Engineer: The target is a DUF1311 domain-containing protein from an unclassified Mesorhizobium: MKRFLLATLVGLMIFTADARAAVDPRYKAEQSALIKCNQLWSAKLSVQRGDPYSLASKAQQLCAGQEAAYERAMRPILYYKEVADRHMRKIRAFQLKSNAAMIVKVRALMTKRKR

The starting design is a 92-residue minibinder: DLFDLVKGKTPEEKDEVLDHLQDYLSKFIEDEELKEELKEAVKDFKEALRNGDREKAEEAKEIIEEIIDKVFENDPPKAGDLSDSEIIKAVN

A model of the two together, with the target as the first chain:
């Protein structure tokens, strides 16, 4: 009886850990795709003339599909609308800033490599 | 905004929703120190809301929001995580 109960408890703990792990990694593919899209478009747009933040915003708009996919993955995980709304505002602001920094870096790199 | 989460609720309803938030977030936290920080910040937030102490409520809210960011944010790669060859390829 004690061995049967211990096996049941161990099985329950294993299923609980599996459920938590399954929830945790689901958004990471969408997150990676969003970041990669923004980096590649920011690099591509860096050769255009213009303000880095204007080009960063353009790069971000070109990744709107990946951002929507990330949002769809994250909203169930964050559960509360208010928490998810704040998170998405932070992600958009961070991505804009990162895109602008990438554009500045790529321009500097391209200038350094020119002969 | 966490203030929007509790807006328009009675004090008892605010405590209840914040207790649910704490319990839910704790399921994603393995670090015991971070769990304790969350517990303390939620306690401080609830007390500040009941006391009408806006400054303390803002402080506790910011701590809770930073914990949420830690739990669900894998830091996006910094600008420059692409190699030089990847940058050149993307530019061409």
């Amino acid at each position: 009886m004690k061995r049967f109960l211990l096996a049941t408890l161990v099985g329950l703990m294993i299923f609980t850990a599996d459920a938590r792990a399954a929830v945790d990694p689901r958004y990471k593919a969408e997150q990676s795709a969003l970041i990669k899209c923004n980096q590649l478009w920011s690099a591509k747009l860096s050769v255009q003339r213009g303000d880095p933040y204007s080009l960063a915003s353009k790069a971000q708009q070109l990744c709107a599909g990946q951002e929507a996919a990330y949002e769809r993955a994250m909203r169930p995980i964050l559960y509360y609308k208010e928490v998810a709304d704040r998170h998405m505002r932070k992600i958009r602001a961070f991505q804009l800033k990162s895109n602008a920094a990438m554009i500045v870096k790529v321009r500097a790199l391209m200038t350094k490599r020119k002969r | 905004d966490l203030f929007d989460l509790v807006k328009g609720k009675t004090p008892e309803e605010k405590d209840e929703v914040l207790d649910h938030l704490q319990d839910y977030l704790s399921k994603f936290i393995e670090d015991e120190e971070l769990k304790e920080e969350l517990k303390e910040a939620v306690k401080d937030f609830k007390e500040a809301l009941r006391n009408g102490d806006r400054e303390k409520a803002e402080e506790a809210k910011e701590i809770i929001e930073e914990i949420i960011d830690k739990v669900f944010e894998n830091d996006p790669p910094k600008a420059g995580d692409l190699s030089d060859s990847e940058i050149i390829k993307a530019v061409n």

Where do they meet?

Analyst: Along a mostly helical surface of the target. Binder helices 1 and 2 sit by target residues I77 to Y80, and helix 4 faces the basic R86 and K90. The binder's following loop runs past target Q31, I35 and F94, and helix 5 reaches V106 and L109. Every structure and binding effect here is computed, not measured.

Engineer: Call the best design so far the parent. What does the swap F28->V in binder helix 2 do?

Analyst: It is computed to be neutral, so the parent stays. Phenylalanine lies against target V23 and I77, while the smaller valine reaches only I77. Other contacts shift too: binder L21 and Y24 lose hydrogen bonds and F72 gains one, so the changes may offset each other.

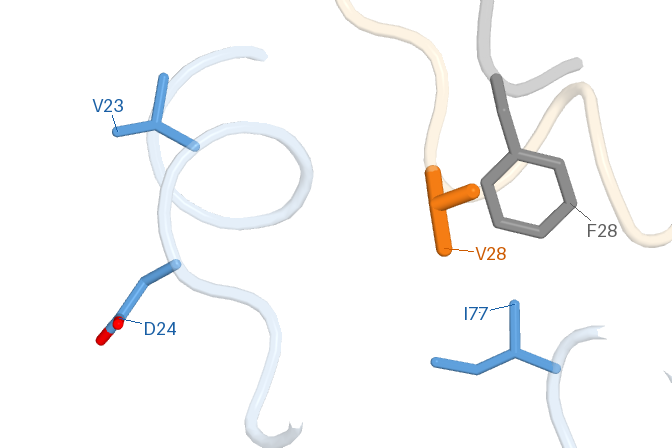
F28->V with target V23, D24 and I77, showing the old side chain in gray, the new in orange and target residues in blue. In every panel, a dashed line is a polar contact in that particular model; a bond that most other predictions lack is treated as absent in the text.

Engineer: What about H20->L, in the same helix?

Analyst: That mutant is disfavored by the calculation. Histidine only grazes target Y80, and with leucine the complex cannot be placed reliably. The position may prefer a polar side chain, but the contacts don't establish why.

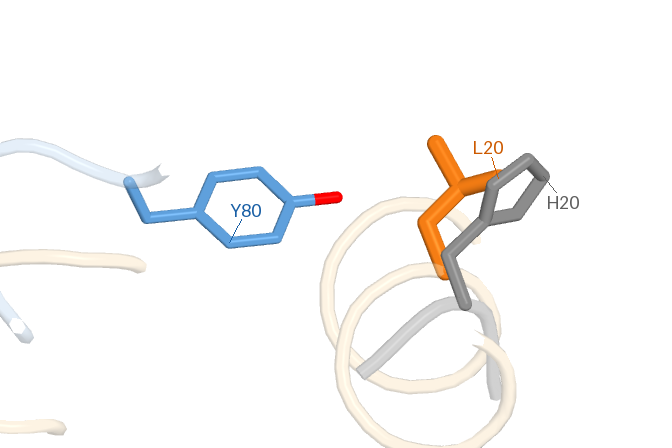
H20->L beside target Y80.

Engineer: And D69->R, in helix 4?

Analyst: It is expected to hurt badly. Aspartate forms salt bridges with target R86 and K90. The mutant has no dependable pose, but arginine would bring a positive charge to a positive patch, probably replacing attraction with repulsion.

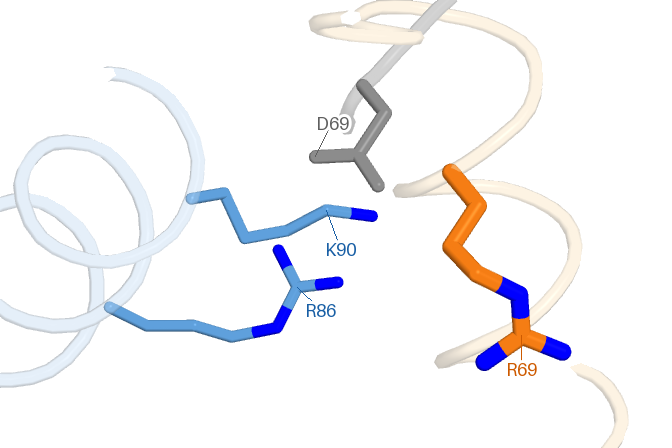
D69->R laid onto the parent's pose, with target R86 and K90.

Engineer: How does A79->W fare, in the loop after helix 4?

Analyst: The calculation is indifferent to it. Alanine brushes target M102 and K105, and tryptophan settles against M102. Elsewhere, some packing is gained and binder L21 loses its backbone hydrogen bond to target Y80. Alanine stays.

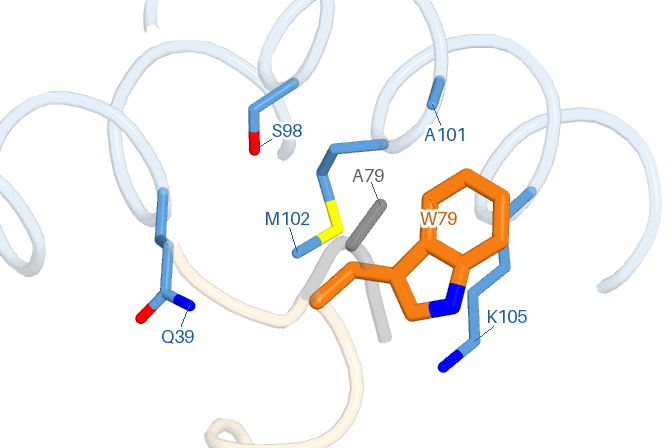
A79->W among target Q39, S98, A101, M102 and K105.

Engineer: What happens with L25->F, in helix 2?

Analyst: It is strongly favored by the calculation, and this mutant becomes the parent. Leucine has no consistent contact with the target, whereas phenylalanine rests against L78 and Y80. The larger, flat ring plausibly covers hydrophobic surface that leucine cannot reach. Binder D4 also picks up target E82, while binder L82 lets go of M102.

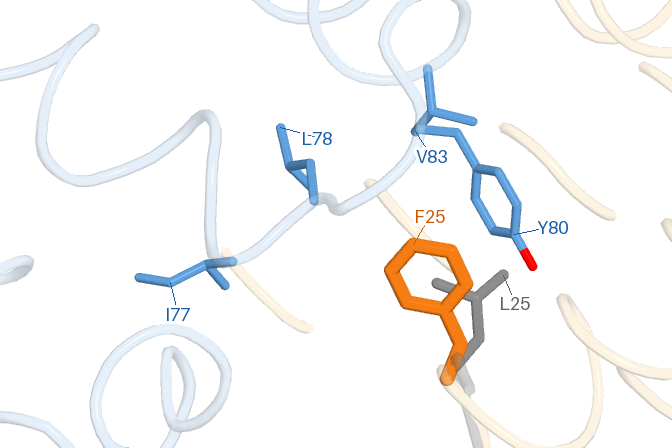
L25->F with target I77, L78, Y80 and V83.

Engineer: With F25 in place, what does the loop swap G80->I do?

Analyst: There is no real predicted change, and glycine stays. Both residues merely skim target Q39, so the added hydrophobic side chain seems to find nothing to bury itself against.

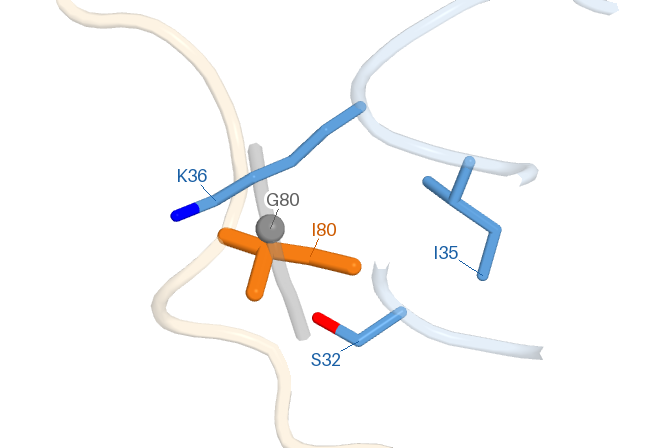
G80->I with target S32, I35 and K36.

Engineer: What about D69->Q, in helix 4?

Analyst: That is computed to be very unfavorable. No trustworthy pose emerges, and neutral glutamine cannot keep aspartate's salt bridges to target R86 and K90. Taken with the arginine mutant, this suggests that the negative charge itself matters and polarity alone is not enough.

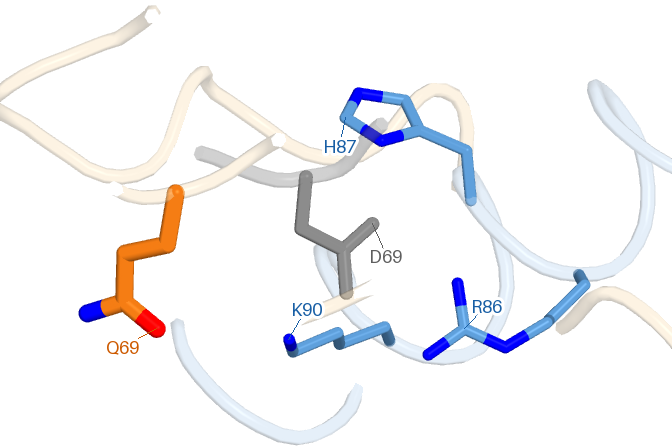
D69->Q laid onto the parent's pose, with target R86, H87 and K90.

Engineer: And V17->F, in helix 2?

Analyst: The calculation disfavors it heavily. In this parent valine hardly reaches target Y80, and phenylalanine does press against it. But binder L21 loses its backbone hydrogen bond to Y80, and binder D4 and D69 lose packing against target E82 and K90, respectively. The ring may gain its own contact by nudging the rest of the interface out of place.

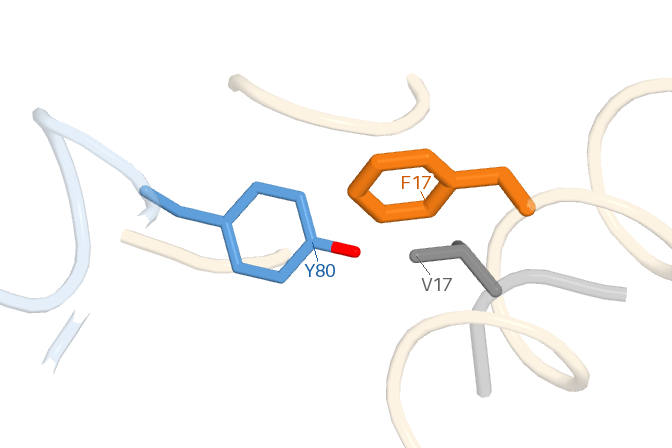
V17->F beside target Y80.

Engineer: How does E65->F do, in helix 4?

Analyst: It is expected to hurt. Glutamate lies along target R86 and forms a salt bridge with it. Phenylalanine touches both R86 and V83 but has no charge, and binder D4 loses target E82. The extra packing apparently doesn't repay the lost charge pairing.

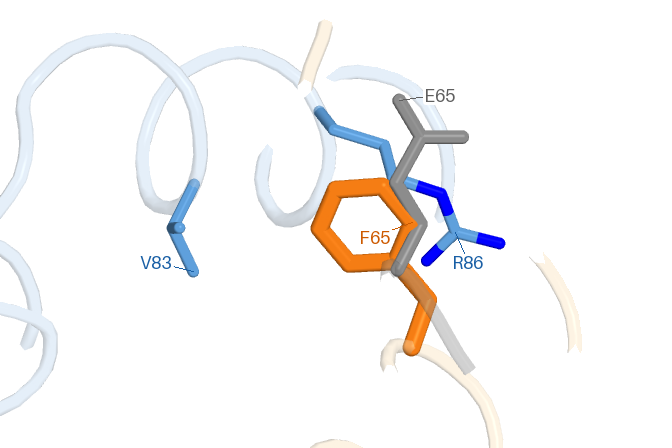
E65->F with target V83 and R86.

Engineer: What comes of N74->Y, in the loop?

Analyst: It is computed to be favorable and joins F25 in the parent. Asparagine, though hydrogen-bonded to target Q31 in the starting design, has no steady partner by this stage. Tyrosine nestles among target Q31, L34, I35, Y70, I91 and Q95, and hydrogen-bonds to Q95. A ring with a polar tip likely suits this partly greasy, partly polar pocket. Binder P76 also gains contact with target Q95 and S98.

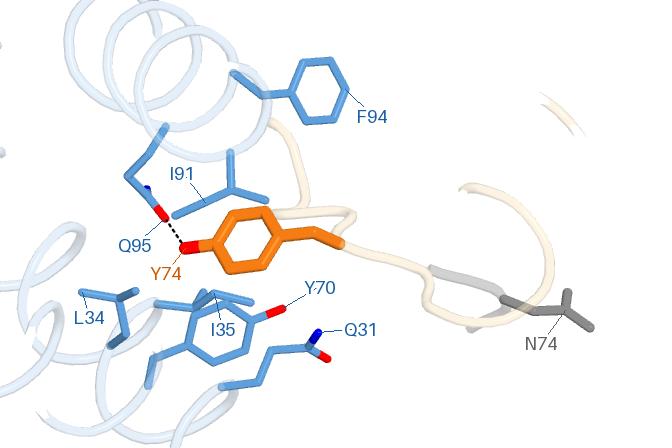
N74->Y, with the old binder laid onto the new pose, among target Q31, L34, I35, Y70, I91, F94 and Q95.

Engineer: And next door, E73->P?

Analyst: That swap is expected to help, and it is carried forward too. Either residue hydrogen-bonds to target Q31 through its backbone, and binder F28 loses target I77, so the contacts don't explain the gain. Proline restricts the backbone and might hold the loop in its bound shape.

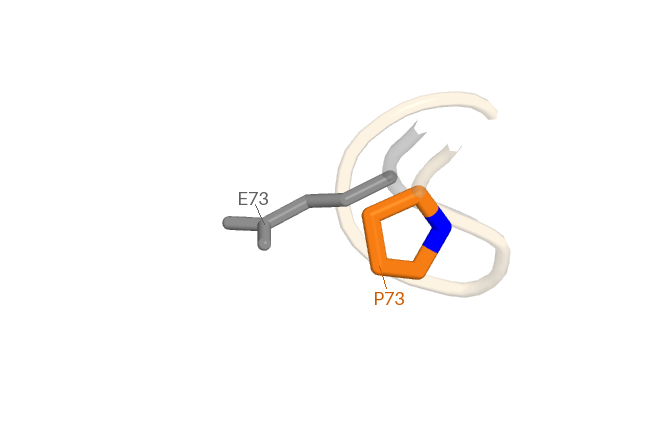
E73->P, with no target residue close enough to draw.

Engineer: On that parent, what does H20->E do in helix 2?

Analyst: It comes out about even in the calculation, so histidine stays. Here histidine leans on target Y79 and hydrogen-bonds to Y80, while glutamate only brushes Y80. Binder V91 gains target V106. Histidine's contacts look dispensable, and the contrast with leucine fits a preference for polarity, although the parents differ.

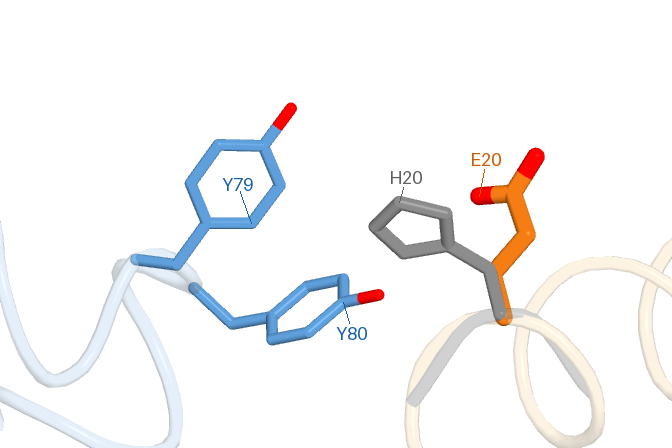
H20->E with target Y79 and Y80.

Engineer: What about its neighbor, L21->M?

Analyst: It is expected neither to help nor to hurt. Methionine keeps both the packing and the backbone hydrogen bond with target Y80, as one might expect from a hydrophobic residue of similar size. The parent keeps leucine.

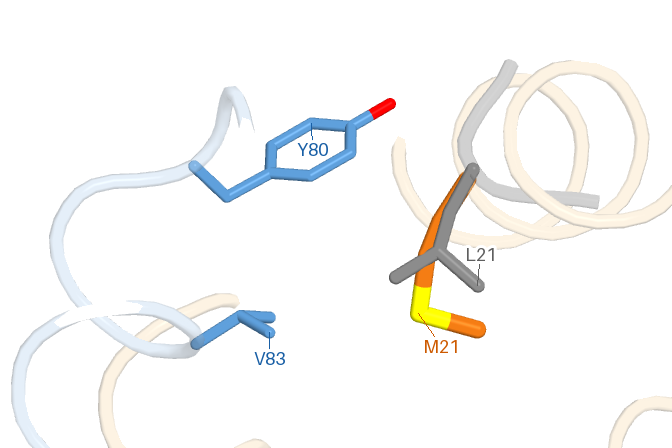
L21->M with target Y80 and V83.

Engineer: And F28->L, further along that helix?

Analyst: The mutant is computed to be level with the parent and isn't kept. Leucine meets target V23 as phenylalanine does. Binder F72 gains target Y27, while binder A79 loses packing against K105. Together with the valine mutant, this suggests that position 28 needs no aromatic ring.

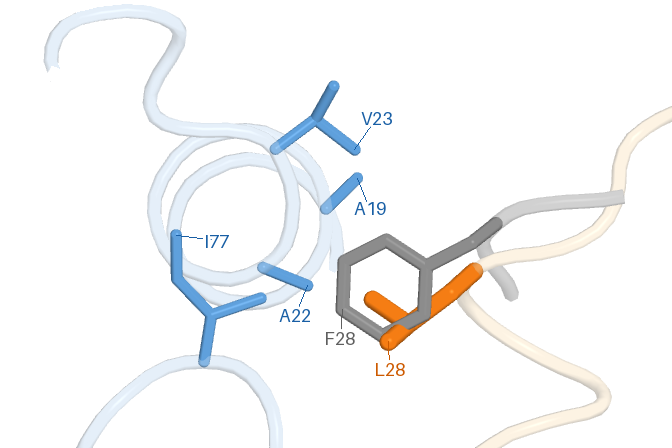
F28->L with target A19, A22, V23 and I77.

Engineer: How does K27->G fare, also in helix 2?

Analyst: The prediction hardly moves, and lysine stays. Neither residue has a lasting contact with the target. Glycine tends to loosen helices, and binder F28 does slip off target V23, but no clear cost appears.

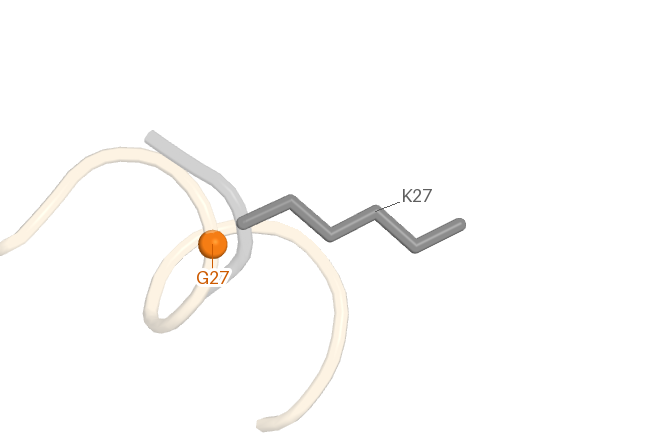
K27->G, with no target residue near enough to show.

Engineer: What does D84->P do, in helix 5?

Analyst: It is neither favored nor disfavored by the calculation, so aspartate remains. Aspartate sits against target L109, and proline gives up that contact. A charged side chain beside a leucine probably contributes little to begin with.

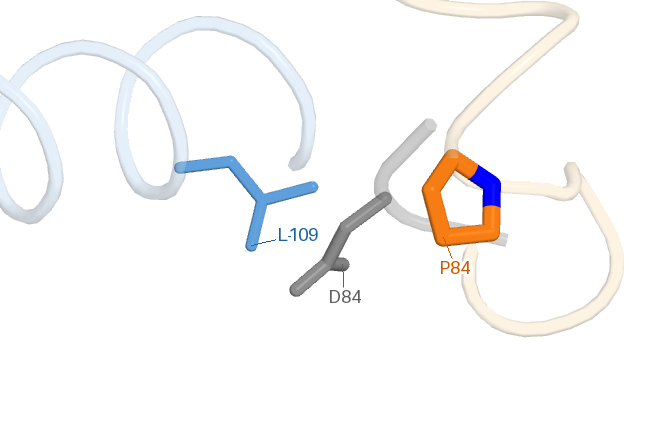
D84->P beside target L109.

Engineer: And D4->E, in helix 1?

Analyst: It is computed to be neutral and isn't adopted. Both acids touch target E82, so the longer side chain changes neither the charge nor the partner.

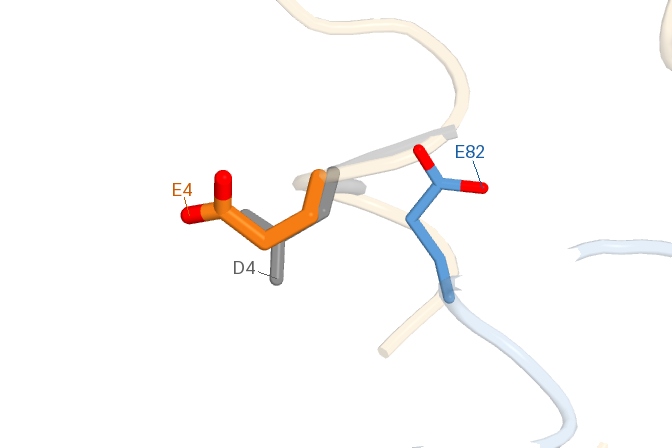
D4->E beside target E82.

Engineer: What does the loop swap G80->I do now that the parent has P73 and Y74?

Analyst: Again the calculation shows no preference, and glycine stays. Glycine has a glancing contact with target K105, and isoleucine with Q39. Binder P77 loses its backbone hydrogen bond to target S98, and binder A79 and L82 lose packing against K105 and M102. The contacts don't explain why those losses cost so little.

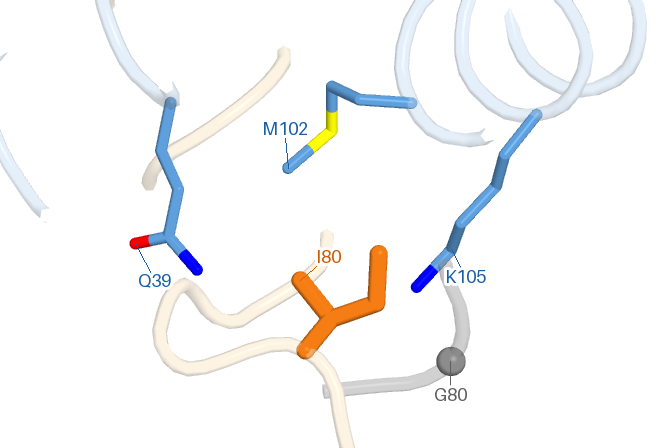
G80->I, with the old binder laid onto the new pose, near target Q39, M102 and K105.

Engineer: Which design is best overall?

Analyst: The one carrying L25->F, N74->Y and E73->P. The calculation favors it over the start by a wide margin, and its interface is predicted with confidence. Its sequence is: DLFDLVKGKTPEEKDEVLDHLQDYFSKFIEDEELKEELKEAVKDFKEALRNGDREKAEEAKEIIEEIIDKVFPYDPPKAGDLSDSEIIKAVN

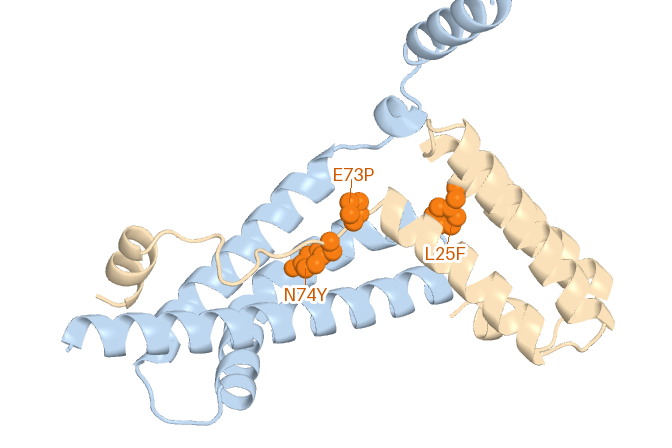
The whole final complex, with the target in pale blue, the binder in pale orange and side chains that differ from the start as orange spheres.

Engineer: So what does this target want from a binder?

Analyst: The predictions favor aromatic side chains at binder positions 25 and 74: phenylalanine against target L78 and Y80, and tyrosine in the pocket around target I35, I91 and Q95. They also favor proline at 73, perhaps for loop shape, and acids at 65 and especially 69, facing the target's basic patch of R86 and K90. Binder Y24, F72 and I87 add modelled packing, though no swap tests them.

There is latitude elsewhere. Binder positions 21 and 28 accept the other hydrophobic residues tried, and the swaps at 4, 27, 79, 80 and 84 make little predicted difference. The predictions argue against removing or reversing the negative charge that faces the basic patch, against leucine at 20, and against a bulky ring at 17, where a closer local contact comes with losses elsewhere.